Side-chain changes in a minibinder against YgiN

The target was the quinol monooxygenase YgiN from Lachnospiraceae. The site lay across a helical stretch, the loop that follows it and the neighbouring strands, where a hydrophobic patch was bordered by charged side chains.

The target had this sequence: MLKVVAKLTVKKDKIEEFKKTAEELIKKSNAEEQNIFYTLNQSVEDEQKFAFIECWKDSDALKAHEASEHFTKIFPMLGELAEISAPVELYNEVEY

The binder, 87 residues long, started as this: GSERMAKLVKEFFLNADADDEEGALEAIRKVFDELDKSNSEEVAKIATGTAFMLSYFGEHLGSRKYLEAAEELKEAIKKKEAEIAAQ

Predicted starting complex, target first:
Amino acid sequence: MLKVVAKLTVKKDKIEEFKKTAEELIKKSNAEEQNIFYTLNQSVEDEQKFAFIECWKDSDALKAHEASEHFTKIFPMLGELAEISAPVELYNEVEY
Amino acid sequence: GSERMAKLVKEFFLNADADDEEGALEAIRKVFDELDKSNSEEVAKIATGTAFMLSYFGEHLGSRKYLEAAEELKEAIKKKEAEIAAQ
């Protein structure tokens, strides 16, 4: 299973707009057949810092997500409300 | 305008999704041109989202060219926004 962490720093006066704009992306991403979970998370230490924390069956599932209508439509809109940064880290789960 | 800018962003996505970096960067060059000739806040806003996506794919795919294009576009957006605000 492939884990994704995509961090954003949202402009201070755009936080509520950012959360509202992300709603459709969250719903439709969780509805993708190969998605395990797709969440938007706000930092407890800095209200402007957010992270998408996602789990996909594999890298092909992630690639399909990146080509989806909801991703290609909505994720750039979220970028308009945030400061540009290196947005994505990929992790394989360490099994115990 | 904003309609042409939106079409150029779609062209970028289609090429990036097809792993056609050269085609994706060509679409970005056209985005630069449209931003430069415009006085529209909406065009600058769409360009901001485009720079964000260049950073996303640049980091995700390990593309130095996408990351460099993102920084250049971000700088061009700041200059354009200042020009619009000064009017």

Every structure and outcome we will discuss was computed from models of the interface, and none was measured.

At the start, the binder's third helix supplied most of the interface. Its Phe52, Met53 and Tyr56 gathered around the target's Phe75, while its Tyr56 and His60 hydrogen-bonded to the target's Glu66. Each variant was built on, and compared with, the best design up to that point, which we will call the working design.

We begin in the binder's third helix, with Tyr56 to His. Our calculations indicated that this mutation disfavored complex formation. Besides its hydrogen bond, the tyrosine had rested against the target's Phe71, Phe75 and Val88. With histidine, the binder could not be placed reliably, so we can only infer that a smaller, more polar ring suited this patch poorly. Tyr56 stayed.

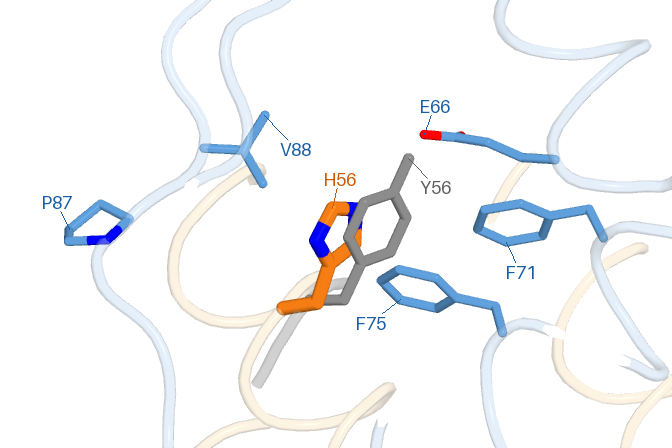
Binder Tyr56 to His, with the old side chain in gray, the new one in orange, and target Glu66, Phe71, Phe75, Pro87 and Val88 in blue. These views use one predicted model apiece and draw its polar contacts as dashes; only those that persist from model to model count as bonds in the text.

Next came Asp17 to Val, in the binder's first helix. Think of it as an upgrade to predicted binding. The aspartate had only grazed the target's Lys63 and Ala67, whereas valine settled against both and against Glu66. The binder's Tyr56 also reached the target's Ile84. A small nonpolar group probably sat more comfortably than a negative charge beside that glutamate. Val17 entered the working design.

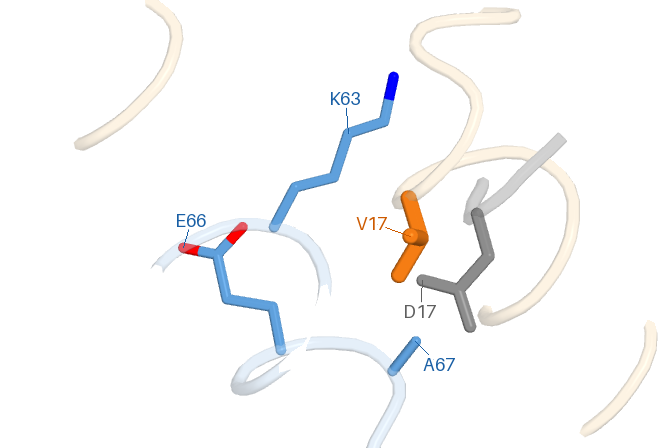
Binder Asp17 to Val, beside target Lys63, Glu66 and Ala67.

One variant combined Gly49 to Val and Tyr56 to Met in the binder's third helix with Lys74 to Tyr in its fourth. Relative to the working design, it seemed in the models to strongly disfavor complex formation. No dependable bound arrangement emerged. The mutations removed Tyr56's ring and hydroxyl, removed Lys74's salt bridge to the target's Glu83, and added bulk near the target's Pro76. Any of these could have contributed, and none was kept.

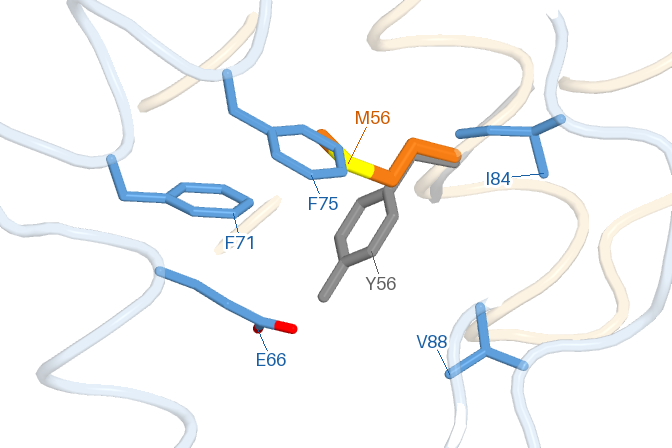
Binder Tyr56 to Met, with the variant overlaid on the earlier design's pose, among target Glu66, Phe71, Phe75, Ile84 and Val88.

Now take His60 to Arg, in the binder's third helix. Our calculations indicated that it greatly favored complex formation. Histidine had hydrogen-bonded to the target's Glu66 and touched Val88 and Leu90. Arginine made a salt bridge with Glu66, kept Val88 and exchanged Leu90 for Leu62. A backbone hydrogen bond also appeared between binder Glu59 and target Val88. Pairing Glu66 with a full positive charge was a likely source of the gain, and Arg60 was carried forward.

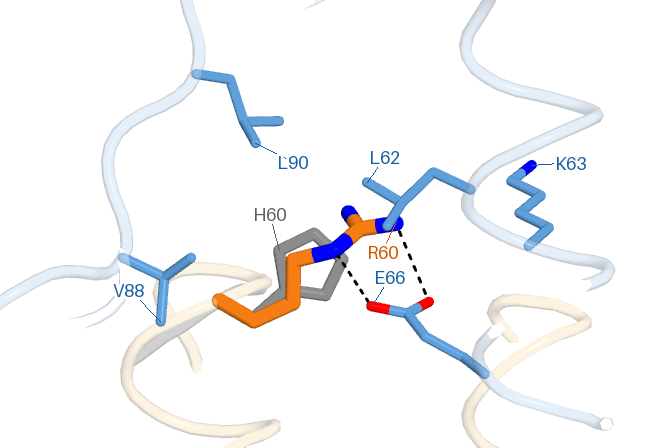
Binder His60 to Arg, with target Leu62, Lys63, Glu66, Val88 and Leu90.

Back in the binder's first helix came Phe13 to Ile, which you can think of as a predicted upgrade to binding. Phenylalanine had touched the target's Thr72 and Pro76, and isoleucine kept only Thr72. However, binder Val9 now met Pro76 and binder Leu14 met the target's Ala67, although the recent backbone bond to Val88 disappeared. Perhaps the smaller side chain let its helix settle more evenly. Ile13 was retained.

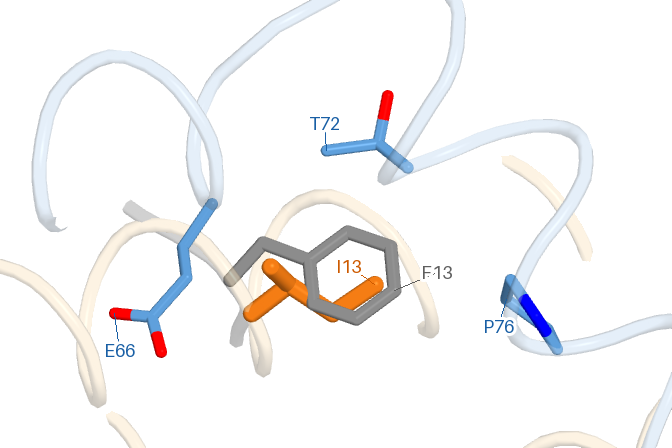
Binder Phe13 to Ile, near target Glu66, Thr72 and Pro76.

Relative to that working design, Glu81 to Arg, in the binder's fourth helix, seemed to leave predicted complex formation unaffected. The glutamate had no lasting contact with the target. Arginine formed a salt bridge with the target's Glu80, which also gained a hydrogen bond from binder Thr48. Charged pairs at an interface's edge may barely repay the loss of their surrounding water. Glu81 stayed.

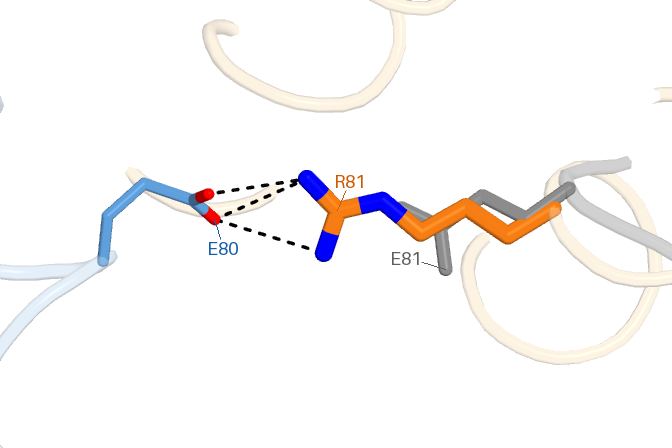
Binder Glu81 to Arg, with target Glu80.

The next variant joined Ala24 to Gly, Glu59 to Arg and Lys78 to Glu, in the binder's second, third and fourth helices respectively. Our calculations indicated that the set was neutral toward complex formation. Positions 24 and 78 had no steady hold on the target before or after. Arg59 kept the glutamate's contacts with target Ile84, Ala86 and Pro87 and added hydrogen bonds to the backbone of Ile84 and Ser85. Offsetting effects could not be excluded, and the set was dropped.

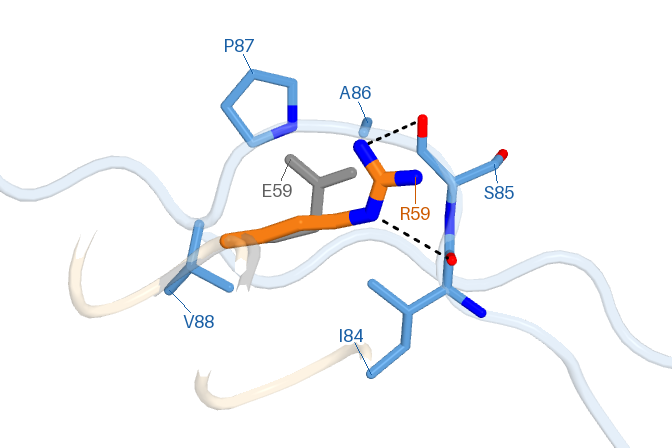
Binder Glu59 to Arg, along target Ile84, Ser85, Ala86, Pro87 and Val88.

Think of Asp19 to Glu, in the loop after the binder's first helix, as a neutral mutation for predicted binding. Both side chains formed a salt bridge with the target's Lys63, so the extra length apparently offered nothing new. The working design kept Asp19.

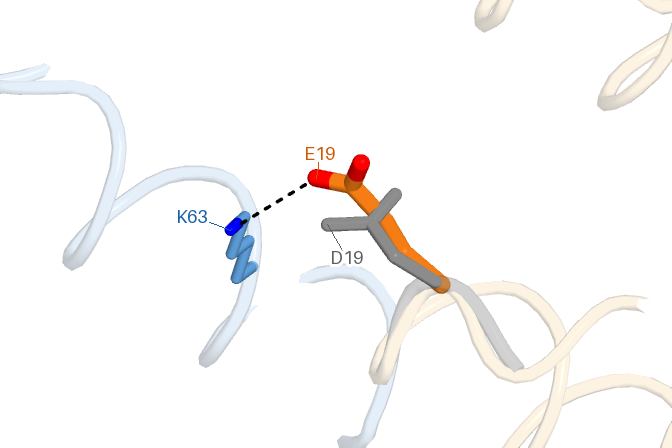
Binder Asp19 to Glu, beside target Lys63.

Compared with the working design, Gly49 to Leu, in the binder's third helix, seemed to leave modelled complex formation unchanged. Glycine had scarcely reached the target's Pro76, while leucine lay against Pro76, Met77, Gly79 and Glu80. That glutamate gained a salt bridge with binder Lys45 but lost its contact with binder Thr48. There was evidently room for a larger residue, though the contacts did not explain why filling it brought no benefit. Leucine was not adopted.

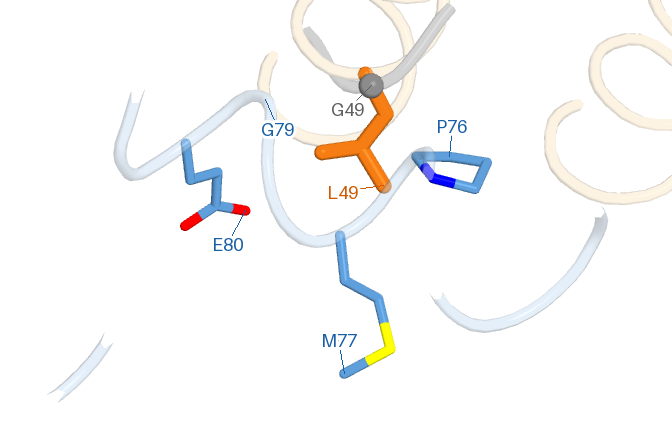
Binder Gly49 to Leu, with target Pro76, Met77, Gly79 and Glu80.

For Lys74 to Asn, in the binder's fourth helix, our calculations indicated a neutral effect on complex formation. The short, uncharged asparagine gave up the salt bridge to the target's Glu83, and binder Thr48 lost touch with target Glu80. This suggested that the bridge was dispensable, and that its loss alone was unlikely to explain the earlier variant containing Tyr74. Lys74 remained.

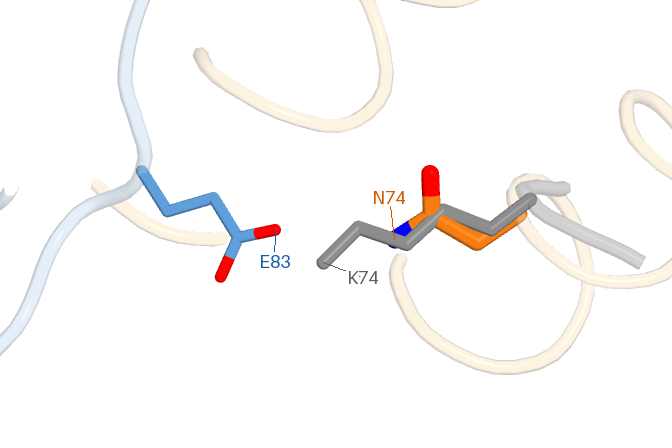
Binder Lys74 to Asn, with target Glu83.

Then the binder's Glu59 to Arg appeared on its own. Think of it as neutral for computed binding. Arginine again hydrogen-bonded to the backbone of the target's Ile84 and Ser85, and its own backbone bonded to that of target Val88. The glutamate had lacked these bonds, but the cost of ordering a long, flexible side chain may have cancelled their value. The working design did not change.

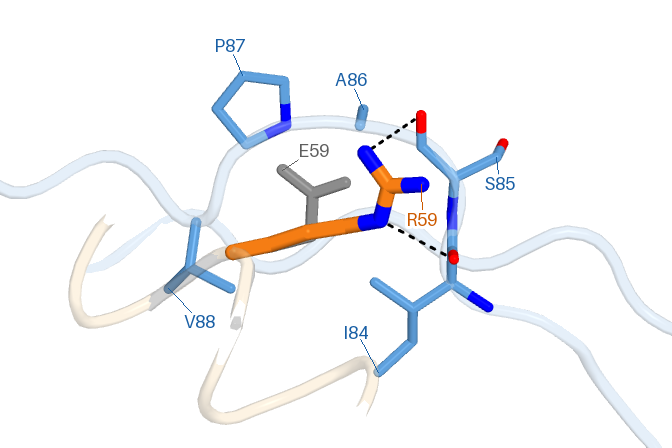
Binder Glu59 to Arg, near target Ile84, Ser85, Ala86, Pro87 and Val88.

At the same binder position, Glu59 to Gln seemed to leave predicted complex formation where the working design had it. Glutamine lay against the target's Ile84, Ala86 and Pro87 just as glutamate had. Negative, positive and uncharged side chains had now fared alike, suggesting that this target loop cared little about charge. Glutamine was set aside.

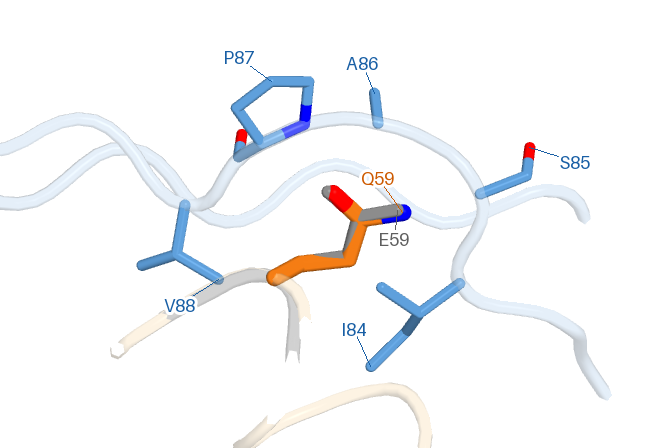
Binder Glu59 to Gln, along target Ile84, Ser85, Ala86, Pro87 and Val88.

Another variant brought together Val9 to Leu, in the binder's first helix, with Gly49 to Trp and Glu59 to Tyr in its third. Our calculations indicated that the combination favored complex formation. Leu9 touched the target's Pro76, as valine had. Where glycine had offered almost nothing, Trp49 covered target Pro76, Met77 and Glu80 and hydrogen-bonded to Glu80. Tyr59 kept the contacts along the target loop and added Ser85, with a hydrogen bond to its backbone.

Nearby, binder Phe52 gained contact with target Pro76, while binder Thr48 lost target Glu80. Rigid rings offering both surface and a hydrogen bond may have suited these edges of the site, but no single mutation could be given the credit. All three entered the working design.

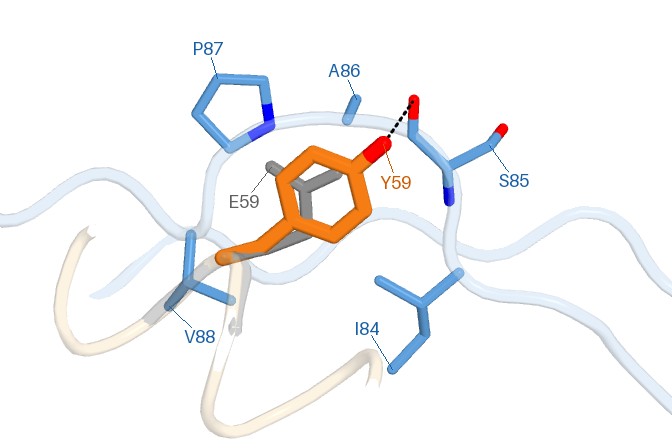
Binder Glu59 to Tyr, with target Ile84, Ser85, Ala86, Pro87 and Val88.

Returning to the binder's loop, think of Asp19 to Asn as neutral for predicted binding. Removing the charge removed the salt bridge to the target's Lys63, and asparagine found no stable partner. That bridge, too, appeared to contribute little. Asp19 was left in place.

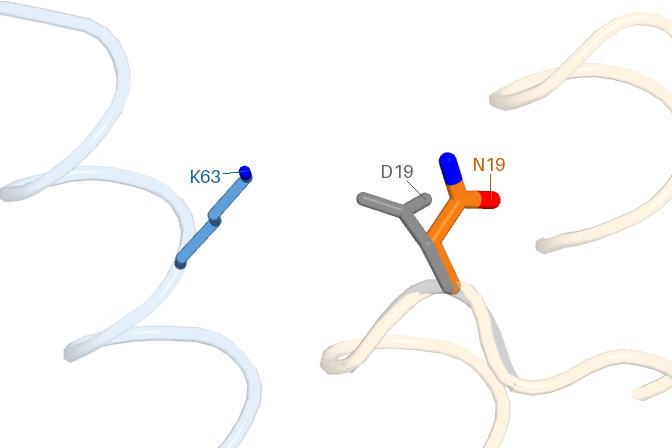
Binder Asp19 to Asn, with target Lys63.

Relative to the working design, Lys10 to Leu, in the binder's first helix, seemed to leave computed complex formation unaffected. Lysine had formed a salt bridge with the target's Glu69, and leucine instead leaned on the target's Thr72. One modest interaction probably replaced another, and Lys10 stayed.

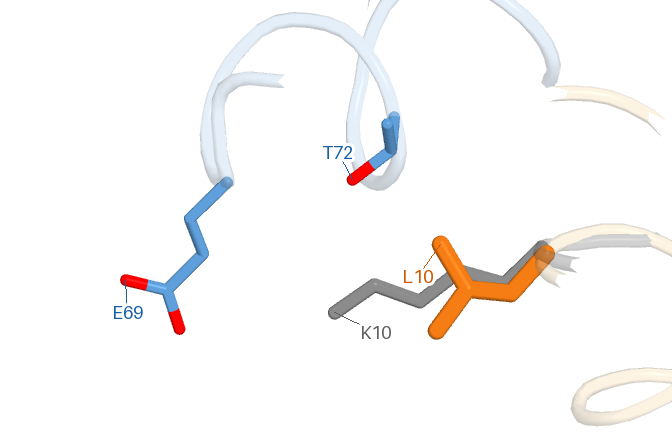
Binder Lys10 to Leu, near target Glu69 and Thr72.

Next, Ile13 to Ser in the binder's first helix came with Lys45 to Gly and Arg60 to Phe in its third. Our calculations indicated that together they disfavored complex formation. Ser13 and Gly45 only brushed the target's Thr72 and Glu80, respectively, where the larger side chains had rested. Phe60 touched target Leu62, Glu66, Val88 and Leu90 but could not form arginine's salt bridge.

Elsewhere, binder Lys10 lost its bridge to target Glu69 and binder Phe57 lost contact with target Glu66, although binder Tyr59 gained a backbone bond to target Val88. Depriving Glu66 of its positive partner was a plausible cause, but serine and glycine also tend to weaken helices, and the effects could not be separated. The variant was discarded.

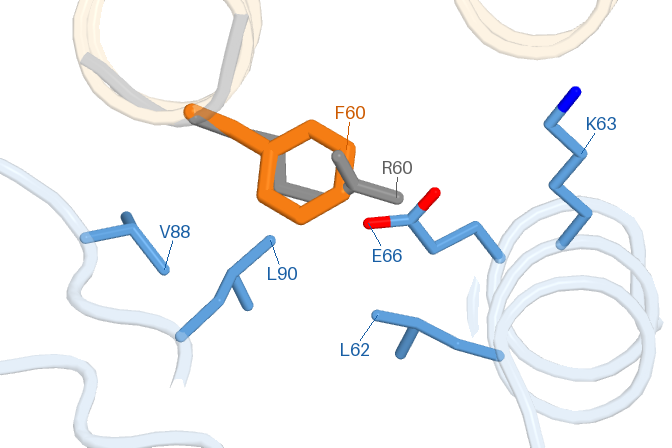
Binder Arg60 to Phe, among target Leu62, Lys63, Glu66, Val88 and Leu90.

Think of Met53 to Val, in the binder's third helix, as a neutral change to modelled binding. Methionine had reached the target's Phe71, Phe75 and Pro76, while the shorter valine reached only Pro76. The binder's Phe57 picked up the contact with Phe71, which may have compensated. Met53 remained.

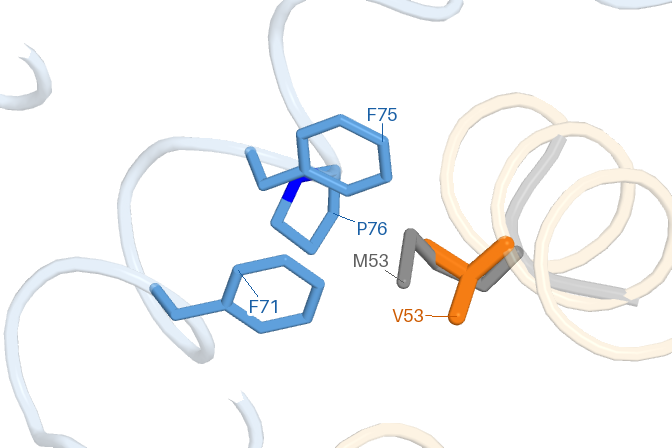
Binder Met53 to Val, beside target Phe71, Phe75 and Pro76.

In the same helix, Trp49 to His seemed to leave predicted complex formation level with the working design. Histidine preserved the contacts with the target's Pro76, Met77 and Glu80, including the hydrogen bond to Glu80. A smaller ring able to donate that bond apparently served as well. The working design kept Trp49.

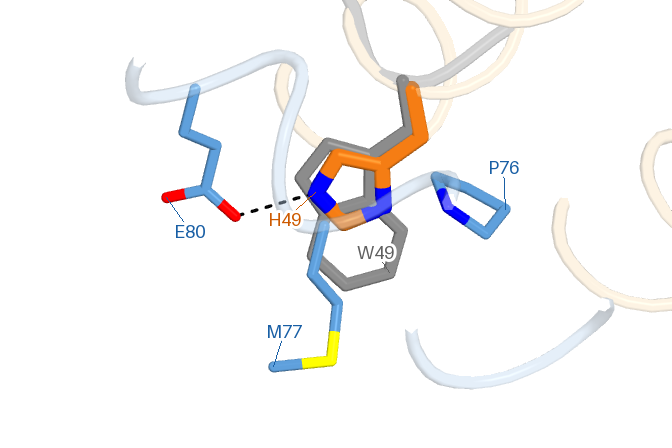
Binder Trp49 to His, with target Pro76, Met77 and Glu80.

The best design overall therefore carried Val9 to Leu, Phe13 to Ile, Asp17 to Val, Gly49 to Trp, Glu59 to Tyr and His60 to Arg. Its predicted binding was far better than that of the start, and its interface was modelled with confidence.

Its sequence was this: GSERMAKLLKEFILNAVADDEEGALEAIRKVFDELDKSNSEEVAKIATWTAFMLSYFGYRLGSRKYLEAAEELKEAIKKKEAEIAAQ

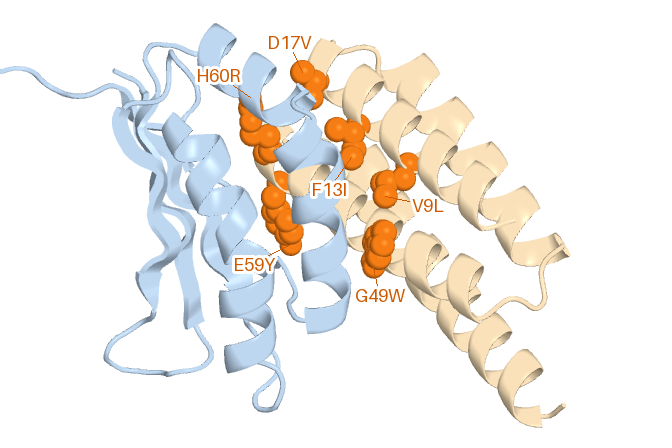
The whole final complex, with the target in pale blue, the binder in pale orange and the side chains that differ from the start as orange spheres.

So what did this target want from a binder? The predictions favored a helix presenting hydrophobic side chains to the patch around the target's Phe71, Phe75 and Ile84. Binder Phe52 made broad contact there, though it was never varied, and position 53 accepted methionine or valine. The clearest preferences were for tyrosine at binder position 56, spanning that patch and the target's Glu66, and arginine at 60, pairing with the same glutamate.

On the binder's first helix, the predictions favored compact nonpolar residues, isoleucine at 13 and valine at 17. They also favored hydrogen-bonding rings at 49 and 59 together with leucine at 9, a benefit seen only as a group. Salt bridges to the target's Lys63, Glu69, Glu80 and Glu83 appeared to matter little. By these predictions, the things to avoid were replacing the binder's Tyr56, leaving aspartate at 17, and trimming positions 13 and 45 while giving up the positive charge at 60.